# Mutations in a minibinder against a PknH-like extracellular domain

The target was a PknH-like extracellular domain-containing protein from Kitasatospora.

Target sequence: MDSAANWQQQGYVSSFQTPAIQDSFTFADSADAQSAYRALLTAMDGCQDRSQTLQTNAKITADAKVTKTATSTDGTAYTRVWTGVAGISAPGPQTDHVYFVQRGSVLTVLQYGVPAGTDGDRSQTVSDDQAALAALSNGLDTPAAG

Starting minibinder sequence: RRKFREFEEEKGLFFDFRFLILYIIYEVMKPYYKSEEEAEEKFEKTAEERIKFYRKYGNFSFFR

This is the structural model for those sequences.
Amino acid sequence: MDSAANWQQQGYVSSFQTPAIQDSFTFADSADAQSAYRALLTAMDGCQDRSQTLQTNAKITADAKVTKTATSTDGTAYTRVWTGVAGISAPGPQTDHVYFVQRGSVLTVLQYGVPAGTDGDRSQTVSDDQAALAALSNGLDTPAAG
Amino acid sequence: RRKFREFEEEKGLFFDFRFLILYIIYEVMKPYYKSEEEAEEKFEKTAEERIKFYRKYGNFSFFR
């Protein structure tokens, strides 16, 4: 019993009507959870380059941009924007979100995409991501007022 | 087929952030399993489950 993580994955349809995946990890203690969380953040420093390598390997314009959009006491939010190409993905602008939150011995990762056609408000605002991080940190209870 | 299916060999195949994040998670989580084989098995099962979920809901609107 040297070290163990209990990895649980759950898929559901988000309030944006898109598929969302939540991964939850329960560690032996909070030090392990915190170490894993920090390692994930460090790995995200390379996420833009890895995304662009995937685009290059797929022979499409390598325009992926990964941005850290919010931080909180317990979590960090990122977006990835890129251009989808018919035949490989949905065509046109794509925005992906991922949230990492660690509290106690639990690390949670939530990810989903945002529908491209509702971009009248292009601000994936810091306040929206901050609210999501807060909700995840308080437990994945129902978002306030929805 | 080894590394995330080597999408370059399937020229024009889809690019998927959700699987990139899954692979990053796997890379970070390996030391927390008893062996690399156990971590790889969990990753493969998780990836299969995620593929099934996305095939059911991810290529089309869930409410279509």
């Amino acid at each position: 019993m040297d070290s163990a993580a209990n990895w649980q994955q759950q898929g559901y349809v988000s309030s944006f009507q898109t598929p969302a995946i939540q991964d939850s990890f329960t560690f032996a203690d909070s030090a392990d959870a915190q170490s894993a969380y920090r390692a994930l953040l460090t790995a995200m420093d390379g996420c833009q380059d890895r995304s662009q390598t995937l685009q290059t390997n797929a022979k499409i314009t390598a325009d992926a941009k990964v941005t850290k959009t919010a931080t909180s006491t317990d979590g960090t939010a990122y977006t990835r924007v890129w251009t989808g190409v018919a035949g490989i993905s949905a065509p046109g602008p794509q925005t992906d979100h991922v949230y990492f939150v660690q509290r106690g011995s639990v690390l949670t990762v939530l990810q989903y995409g945002v529908p491209a056609g509702t971009d009248g408000d292009r601000s994936q605002t810091v306040s929206d991501d901050q609210a999501a991080l807060a909700a995840l940190s308080n437990g994945l209870d129902t978002p306030a007022a929805g | 087929r080894r590394k995330f299916r080597e999408f370059e060999e399937e020229k024009g195949l889809f690019f998927d952030f959700r699987f990139l994040i899954l692979y990053i998670i796997y890379e970070v989580m390996k030391p927390y399993y008893k062996s690399e084989e156990e971590a790889e098995e969990k990753f493969e099962k998780t990836a299969e489950e995620r593929i099934k979920f996305y095939r059911k809901y991810g290529n089309f609107s869930f409410f279509r």

Every structure and effect on binding described here is a prediction model's estimate, presumably reasonable but never measured.

## V28M+Y33S+Y54N

Computed binding went down with V28M+Y33S+Y54N, so the starting sequence remained the working design. Methionine at binder position 28 reached target F25 but gave up target A39. Serine lost Y33's faint contact with the target's N-terminal segment, and asparagine lost Y54's packing against target P19 and I21. Removing these aromatic rings plausibly cost nonpolar contact, although no mutation was tested alone.

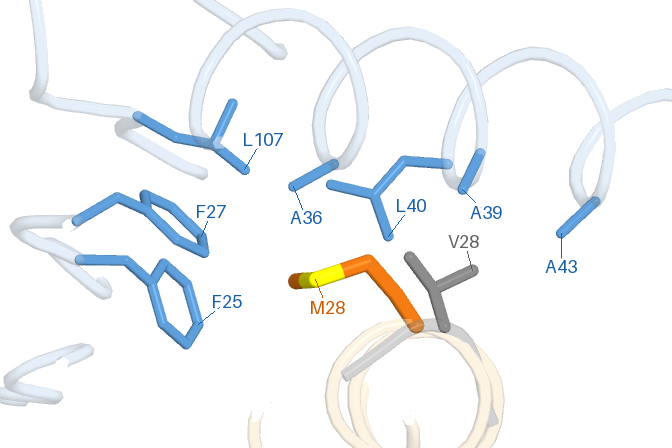
V28M near target F25, A36, A39 and L40, with the old side chain in gray, the new one in orange and target residues in blue. Throughout, dashed lines are the polar contacts of just the one model drawn; only those that persist from model to model count as bonds in the text.

## T46S

T46S came out ahead in the prediction and entered the working design. In the binder's third helix, threonine had rested against target W7 and Q9, with a backbone hydrogen bond to Q9. Serine kept the W7 contact and bonded to Q9 through its side chain. Dropping the methyl group may have freed the hydroxyl to orient better. Elsewhere, binder F43 settled against target W7, and binder R18 gained a backbone hydrogen bond to target Q111.

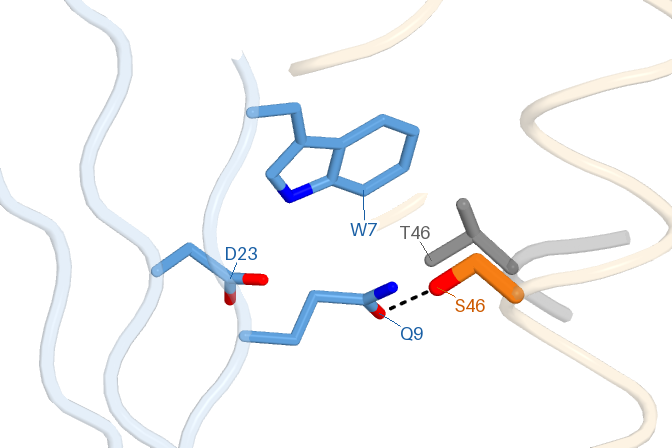
T46S beside target W7, Q9 and D23.

## E49Y

E49Y was expected to hurt binding and was set aside. Glutamate in the third helix had only grazed target Q9, whereas tyrosine lay against it and hydrogen-bonded to the backbone of target G11. Binder Y57 lost its contact with target P19, but the contacts did not clearly explain why a locally richer interface fared worse.

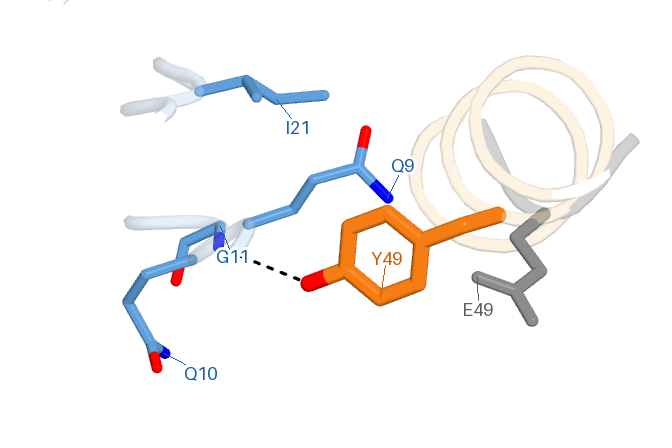
E49Y with target Q9, Q10, G11 and I21.

## L20M

L20M left computed binding about the same, and leucine stayed. In the second helix, methionine pressed against target C47, R50 and S51, which leucine had only brushed. The closer fit may have been offset by the cost of ordering a more flexible side chain.

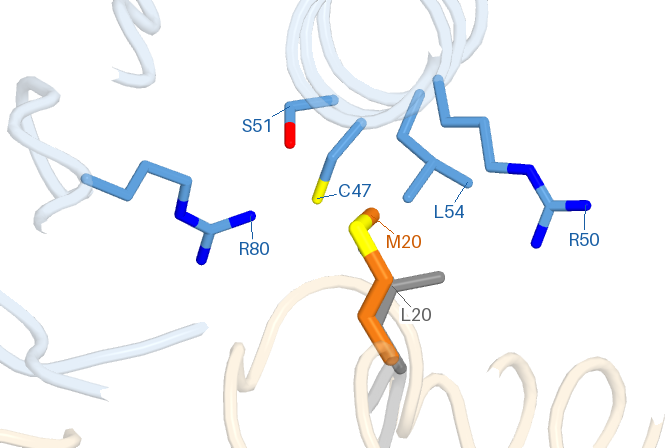
L20M facing target C47, R50, S51 and L54.

## K42A+F43M+R50Y

By the model, K42A+F43M+R50Y was far less likely to bind, and it was discarded. Binder R50 had made a salt bridge with target D23 and a hydrogen bond with target Q9. Tyrosine preserved only the packing against target I21. Earlier in the third helix, A42 gained contact with target W7 while M43 largely lost it. Leaving the target aspartate without this positive partner was a plausible cause, though not an isolated one.

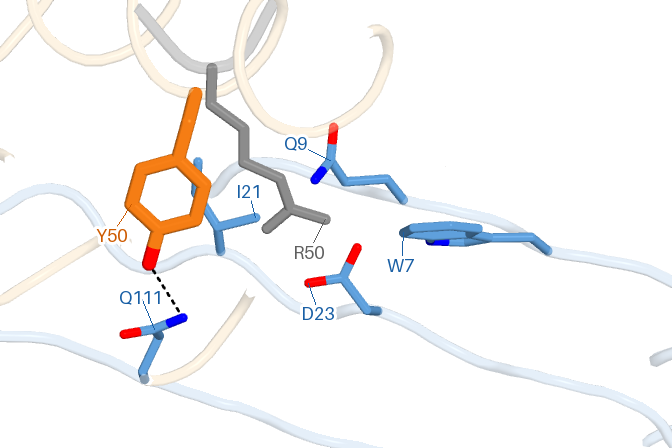
R50Y among target Q9, I21 and D23.

## F14M+F17A+I21M

Computed binding fell sharply with F14M+F17A+I21M, and none of the three was kept. In the second helix, binder F17 had spanned target C47, R80, D96 and V98, but alanine reached only D96, probably leaving a cavity. Binder M21 retained isoleucine's partners and added target F100, while M14 in the preceding loop loosened its hold on target L54. The missing ring at position 17 seemed the likeliest problem.

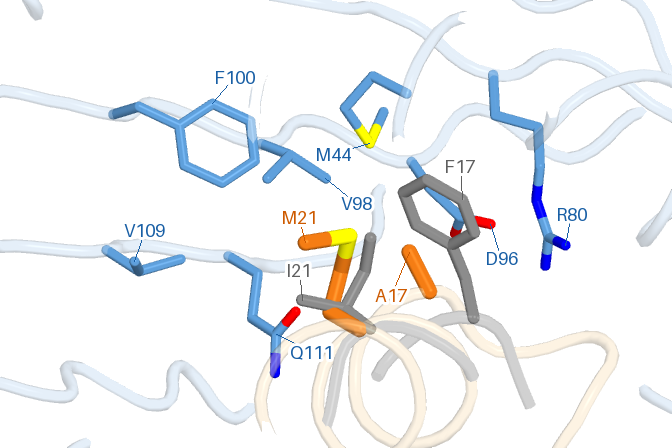
F17A and I21M with target M44, R80, D96, V98 and F100.

## I24Y+V28I+F43I

The candidate I24Y+V28I+F43I finished far behind in the prediction and was dropped. Tyrosine leaned on target A43, M44 and C47, which binder I24 had scarcely touched, while positions 28 and 43 kept their partners. Binder I25 lost target L40, and binder N59 lost target P19. The bulky tyrosine might have wedged the second helix outward, but the contacts did not account well for so large a decline.

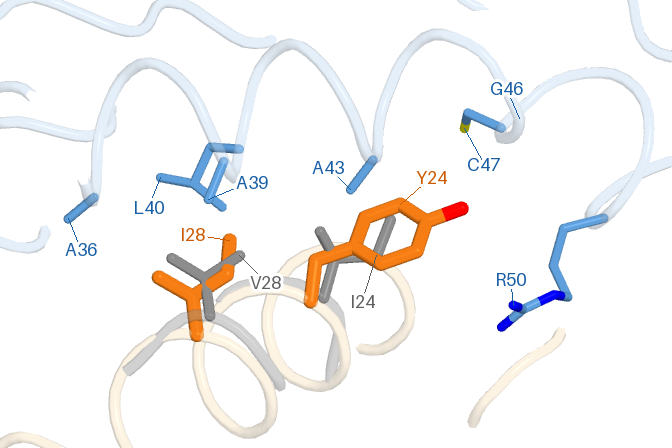
I24Y and V28I along target A36, A39, L40, A43 and C47.

## F14W+R18K+F43L

F14W+R18K+F43L lowered computed binding and was not adopted. The binder shifted on the target, with W14 meeting target P19 and S89 instead of L54. Lysine formed a salt bridge with target D96 but surrendered R18's contacts with target Q111, and L43 hardly reached target W7. Binder F15 also lost target L54, Q55 and R80, suggesting that the new interactions came at the expense of a better loop arrangement.

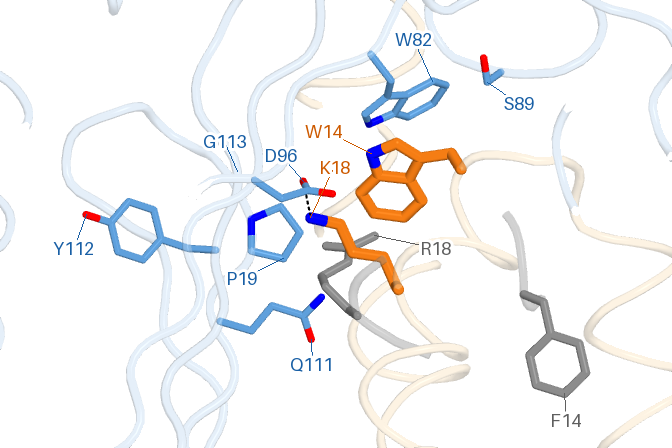
R18K and F14W with target P19, S89, D96 and Q111.

## Y23F+V28I+M29L

The prediction was about level for Y23F+V28I+M29L, leaving the working design unchanged. Binder F23 drew closer to target R50, I28 added target A43, and L29 covered target F25 and F27 as methionine had. This stretch of the second helix appeared to tolerate conservative hydrophobic exchanges, which also made V28I a less likely cause of the earlier steep decline.

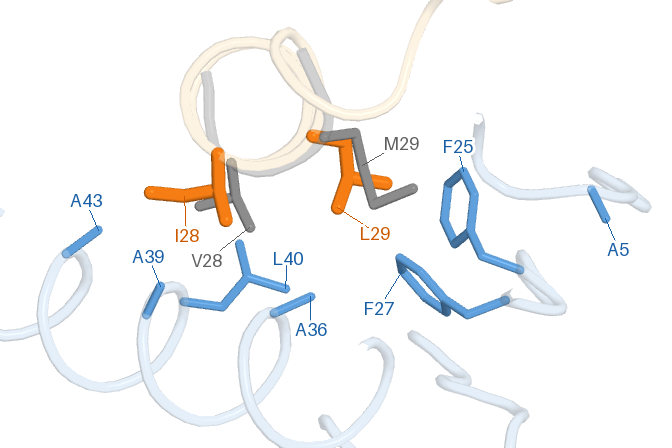
V28I and M29L near target F25, F27, A36, L40 and A43.

## I25L+S46I+F62I

With I25L+S46I+F62I, the model made binding less likely, and the candidate was rejected. Binder L25 added contacts with target W7 and D23. Isoleucine at 46, branched like the original threonine, returned to packing against target Q9 with a backbone hydrogen bond. In the C-terminal loop, I62 lost phenylalanine's contact with target I88 and S89. Losing either the serine hydroxyl or that ring could have outweighed the gains.

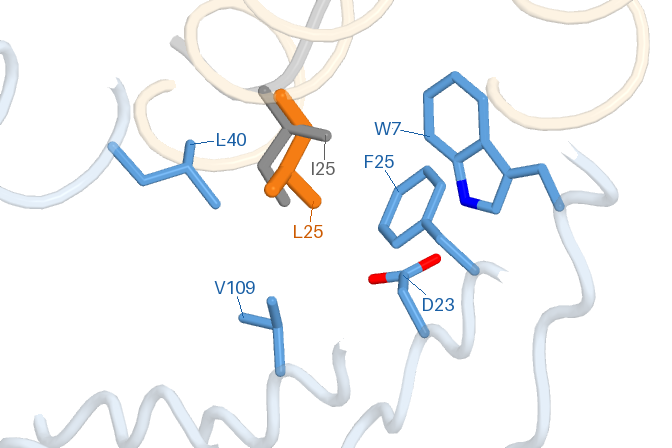
I25L among target W7, D23, F25, L40 and V109.

## F43Y+E49L+F53P

F43Y+E49L+F53P came out behind in the prediction and went no further. Binder F53 had covered target G11, P19 and I21, whereas proline made no lasting contact. Binder L49 gained packing against target Q9, but Y43 only skimmed target W7. The whole binder moved and lost some second-helix contacts, perhaps because proline, which lacks a backbone amide hydrogen, distorted the third helix.

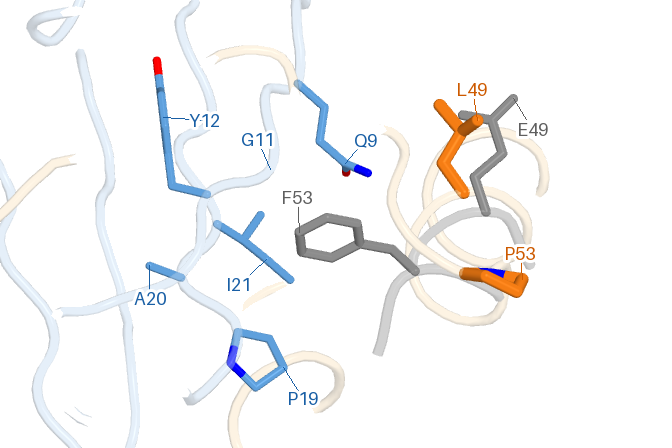
F53P and E49L beside target Q9, G11, P19 and I21.

## F15K+I21T+R50E

F15K+I21T+R50E was expected to hurt binding severely and was discarded. The model could not place this candidate reliably, so only the former contacts could be interpreted. Binder F15 had nestled among target L54, Q55, A58, I60, W82 and I88, and binder I21 against target M44, V98 and Q111. Both largely nonpolar sites presumably disfavored polar replacements, while glutamate at binder position 50 would have faced the like charge of target D23.

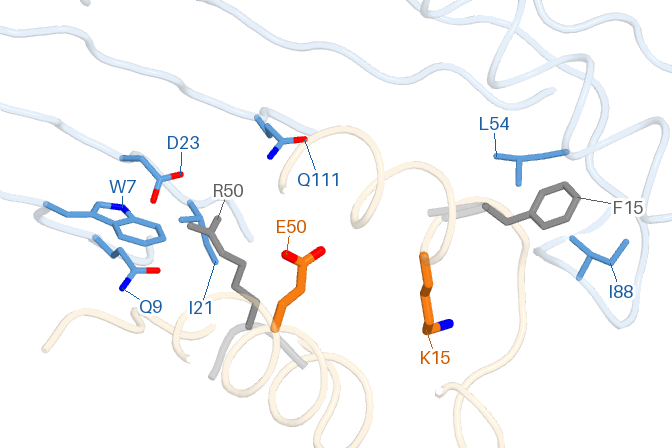
F15K and R50E, overlaid on the working design's pose, with target Q9, D23, L54 and I88.

## E8L+Y33F+Y57L

Computed binding went up with E8L+Y33F+Y57L, and all three joined T46S in the working design. In the loop after the second helix, F33 settled against target A4 and W7, which tyrosine had merely grazed. In the third helix, L57 kept target P19 but not V13. Position 8 in the first helix made no stable target contact before or after. Removing the hydroxyl at 33 may have allowed a snugger fit, but the credit could not be divided.

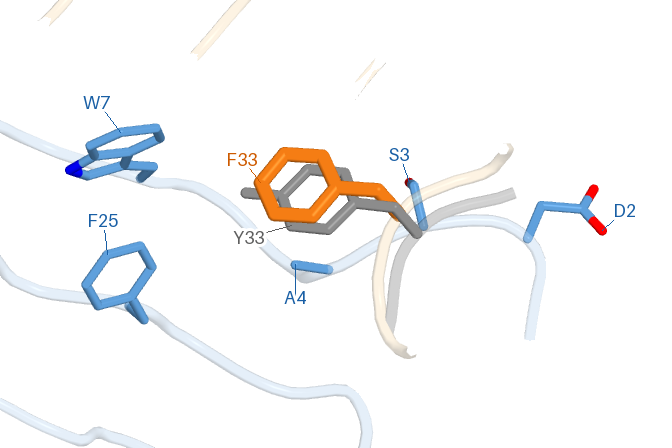
Y33F near target S3, A4, W7 and F25.

## E27K+S61Y+F63L

By the model, E27K+S61Y+F63L was more likely to bind, and it became the working design. Binder Y61 exchanged serine's hydrogen bond to the backbone of target A90 for packing across target I88, S89 and A90. Binder L63 also reached target I88, where phenylalanine had made no lasting contact. In contrast, K27 replaced a salt bridge to target R50 with a pairing of like charges. The improved loop packing may have outweighed that repulsion, so lysine itself was not shown to help.

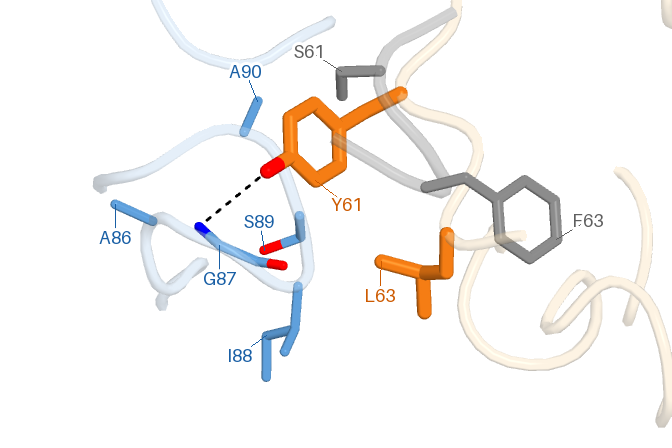
S61Y and F63L beside target G87, I88, S89 and A90.

## F14Y+R18I+N59E

F14Y+R18I+N59E reduced computed binding and was not carried forward. Binder Y14 added a hydrogen bond to target R50. Isoleucine at 18 touched target I21 and Q111 but lacked the backbone hydrogen bond to Q111, and E59 kept target P19 while losing P115. Binder F15 and F17 also lost some packing, so the new polar bond may not have repaid the disturbance around it.

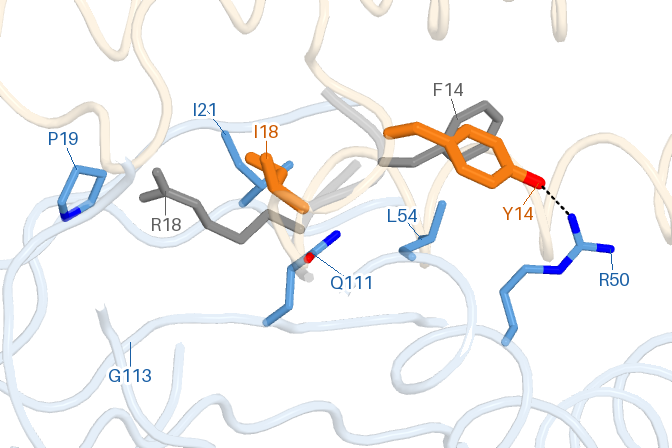
R18I and F14Y with target I21, R50, L54 and Q111.

## R18E+F43P+F53N

The prediction put R18E+F43P+F53N far behind, and the working design stood. No dependable bound arrangement emerged. Binder R18 had engaged target Q111, F43 had met target W7, and F53 had covered target G11, Y12, P19 and I21. A charge reversal, a proline within a helix and the loss of both rings could each have contributed.

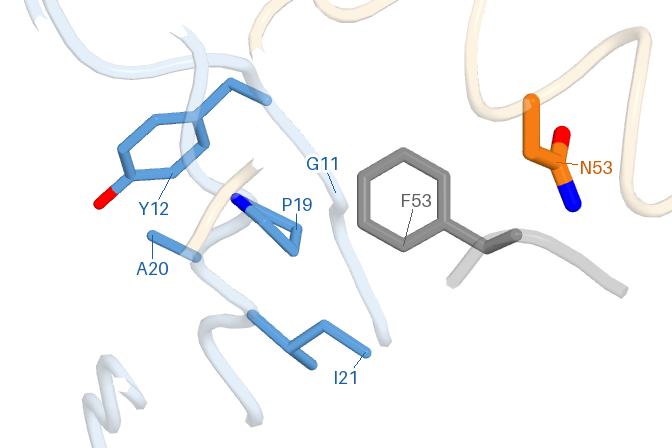
F53N, overlaid on the working design's pose, with target G11, Y12, P19 and I21.

## Y32F+E49I+Y61R

Y32F+E49I+Y61R was expected neither to help nor to hurt appreciably, and was not retained. Binder F32 kept target F27 and D32, while I49 made no lasting contact. Arginine at 61 lost target I88 and S89 but formed hydrogen bonds with target A90 and Q94 and a salt bridge with target D96. These polar gains may have roughly balanced the packing lost there and at binder F15 and L20.

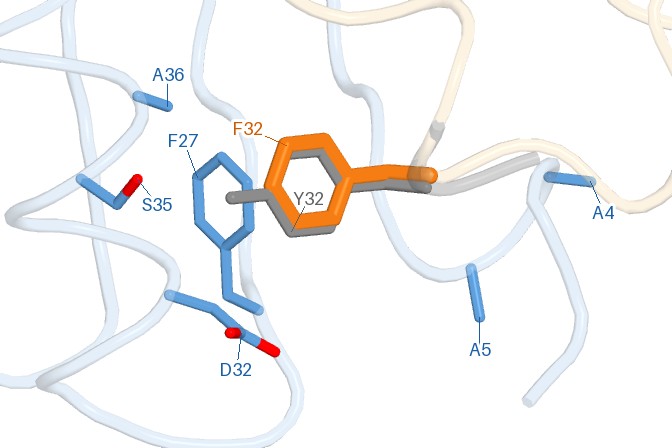
Y32F near target F27, D32, S35 and A36.

## E48K

Computed binding was essentially unchanged by E48K, so glutamate remained. Neither side chain at this third-helix position engaged the target steadily, which probably explained why even a charge reversal mattered so little.

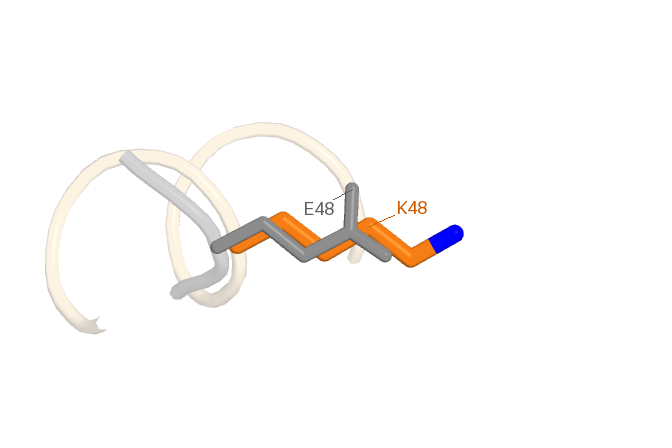
E48K, with no target residue close enough to draw.

## R5K

R5K came out about even in the prediction and was left out. The mutation preserved a positive charge in the first helix, and neither residue made lasting contact with the target.

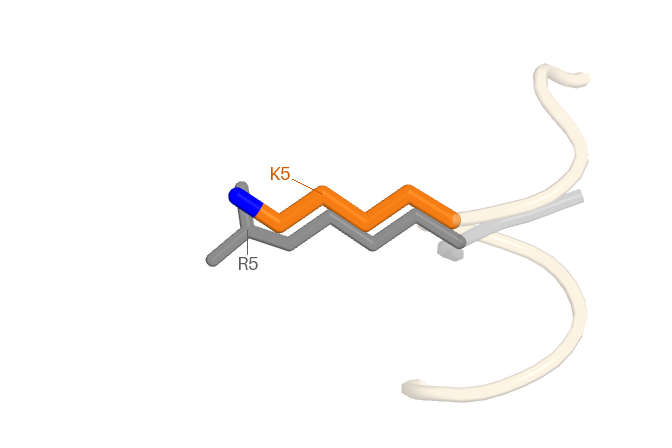
R5K, with no target residue within drawing distance.

## The resulting design

The best design overall carried E8L+E27K+Y33F+T46S+Y57L+S61Y+F63L. It came out far ahead of the starting minibinder in the prediction, and its interface was modelled with confidence.

Final sequence: RRKFREFLEEKGLFFDFRFLILYIIYKVMKPYFKSEEEAEEKFEKSAEERIKFYRKLGNFYFLR

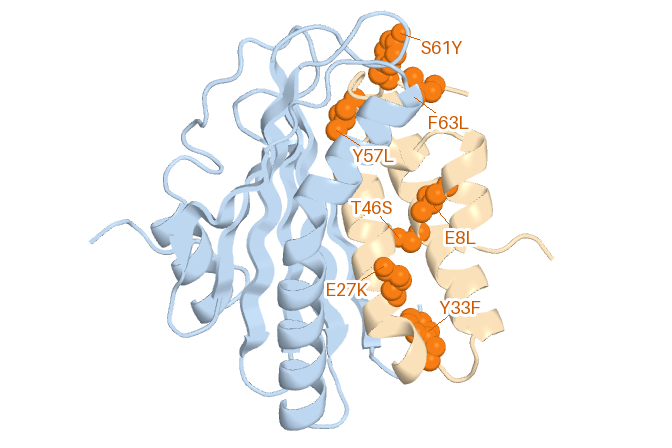
The whole final complex, with the target in pale blue, the binder in pale orange and side chains that differ from the start as orange spheres.

## What the predictions favored

The predictions favored a broad hydrophobic face. Binder F15 supplied a ring for the site around target L54, W82 and I88, and F17 another between target C47 and V98. Along the second helix, nonpolar I21, I25, V28 and M29 covered the target surface that included F25, L40, M44 and V109, with conservative exchanges tolerated at 28 and 29. Rings at binder positions 32, 33 and 43 met target F27 or W7, while F53, Y54 and L57 gathered around target P19. In the C-terminal loop, Y61 and L63 covered target I88, although arginine at 61 appeared to be a workable alternative.

The favored polar groups were specific: a small serine at binder position 46 for target Q9, arginine at 50 for target D23 and Q9, and arginine at 18 beside target Q111. Of these, only serine's benefit was isolated by a single mutation.

The predictions disfavored tyrosine at 49, along with combinations that stripped the anchoring rings, made nonpolar contact sites polar, removed the positive charge facing target D23, placed tyrosine at 24 or put proline in the third helix. Binder positions 5 and 48, which had no lasting target contact, accepted lysine. Extra contacts alone did not ensure better computed binding, particularly when established ones were displaced.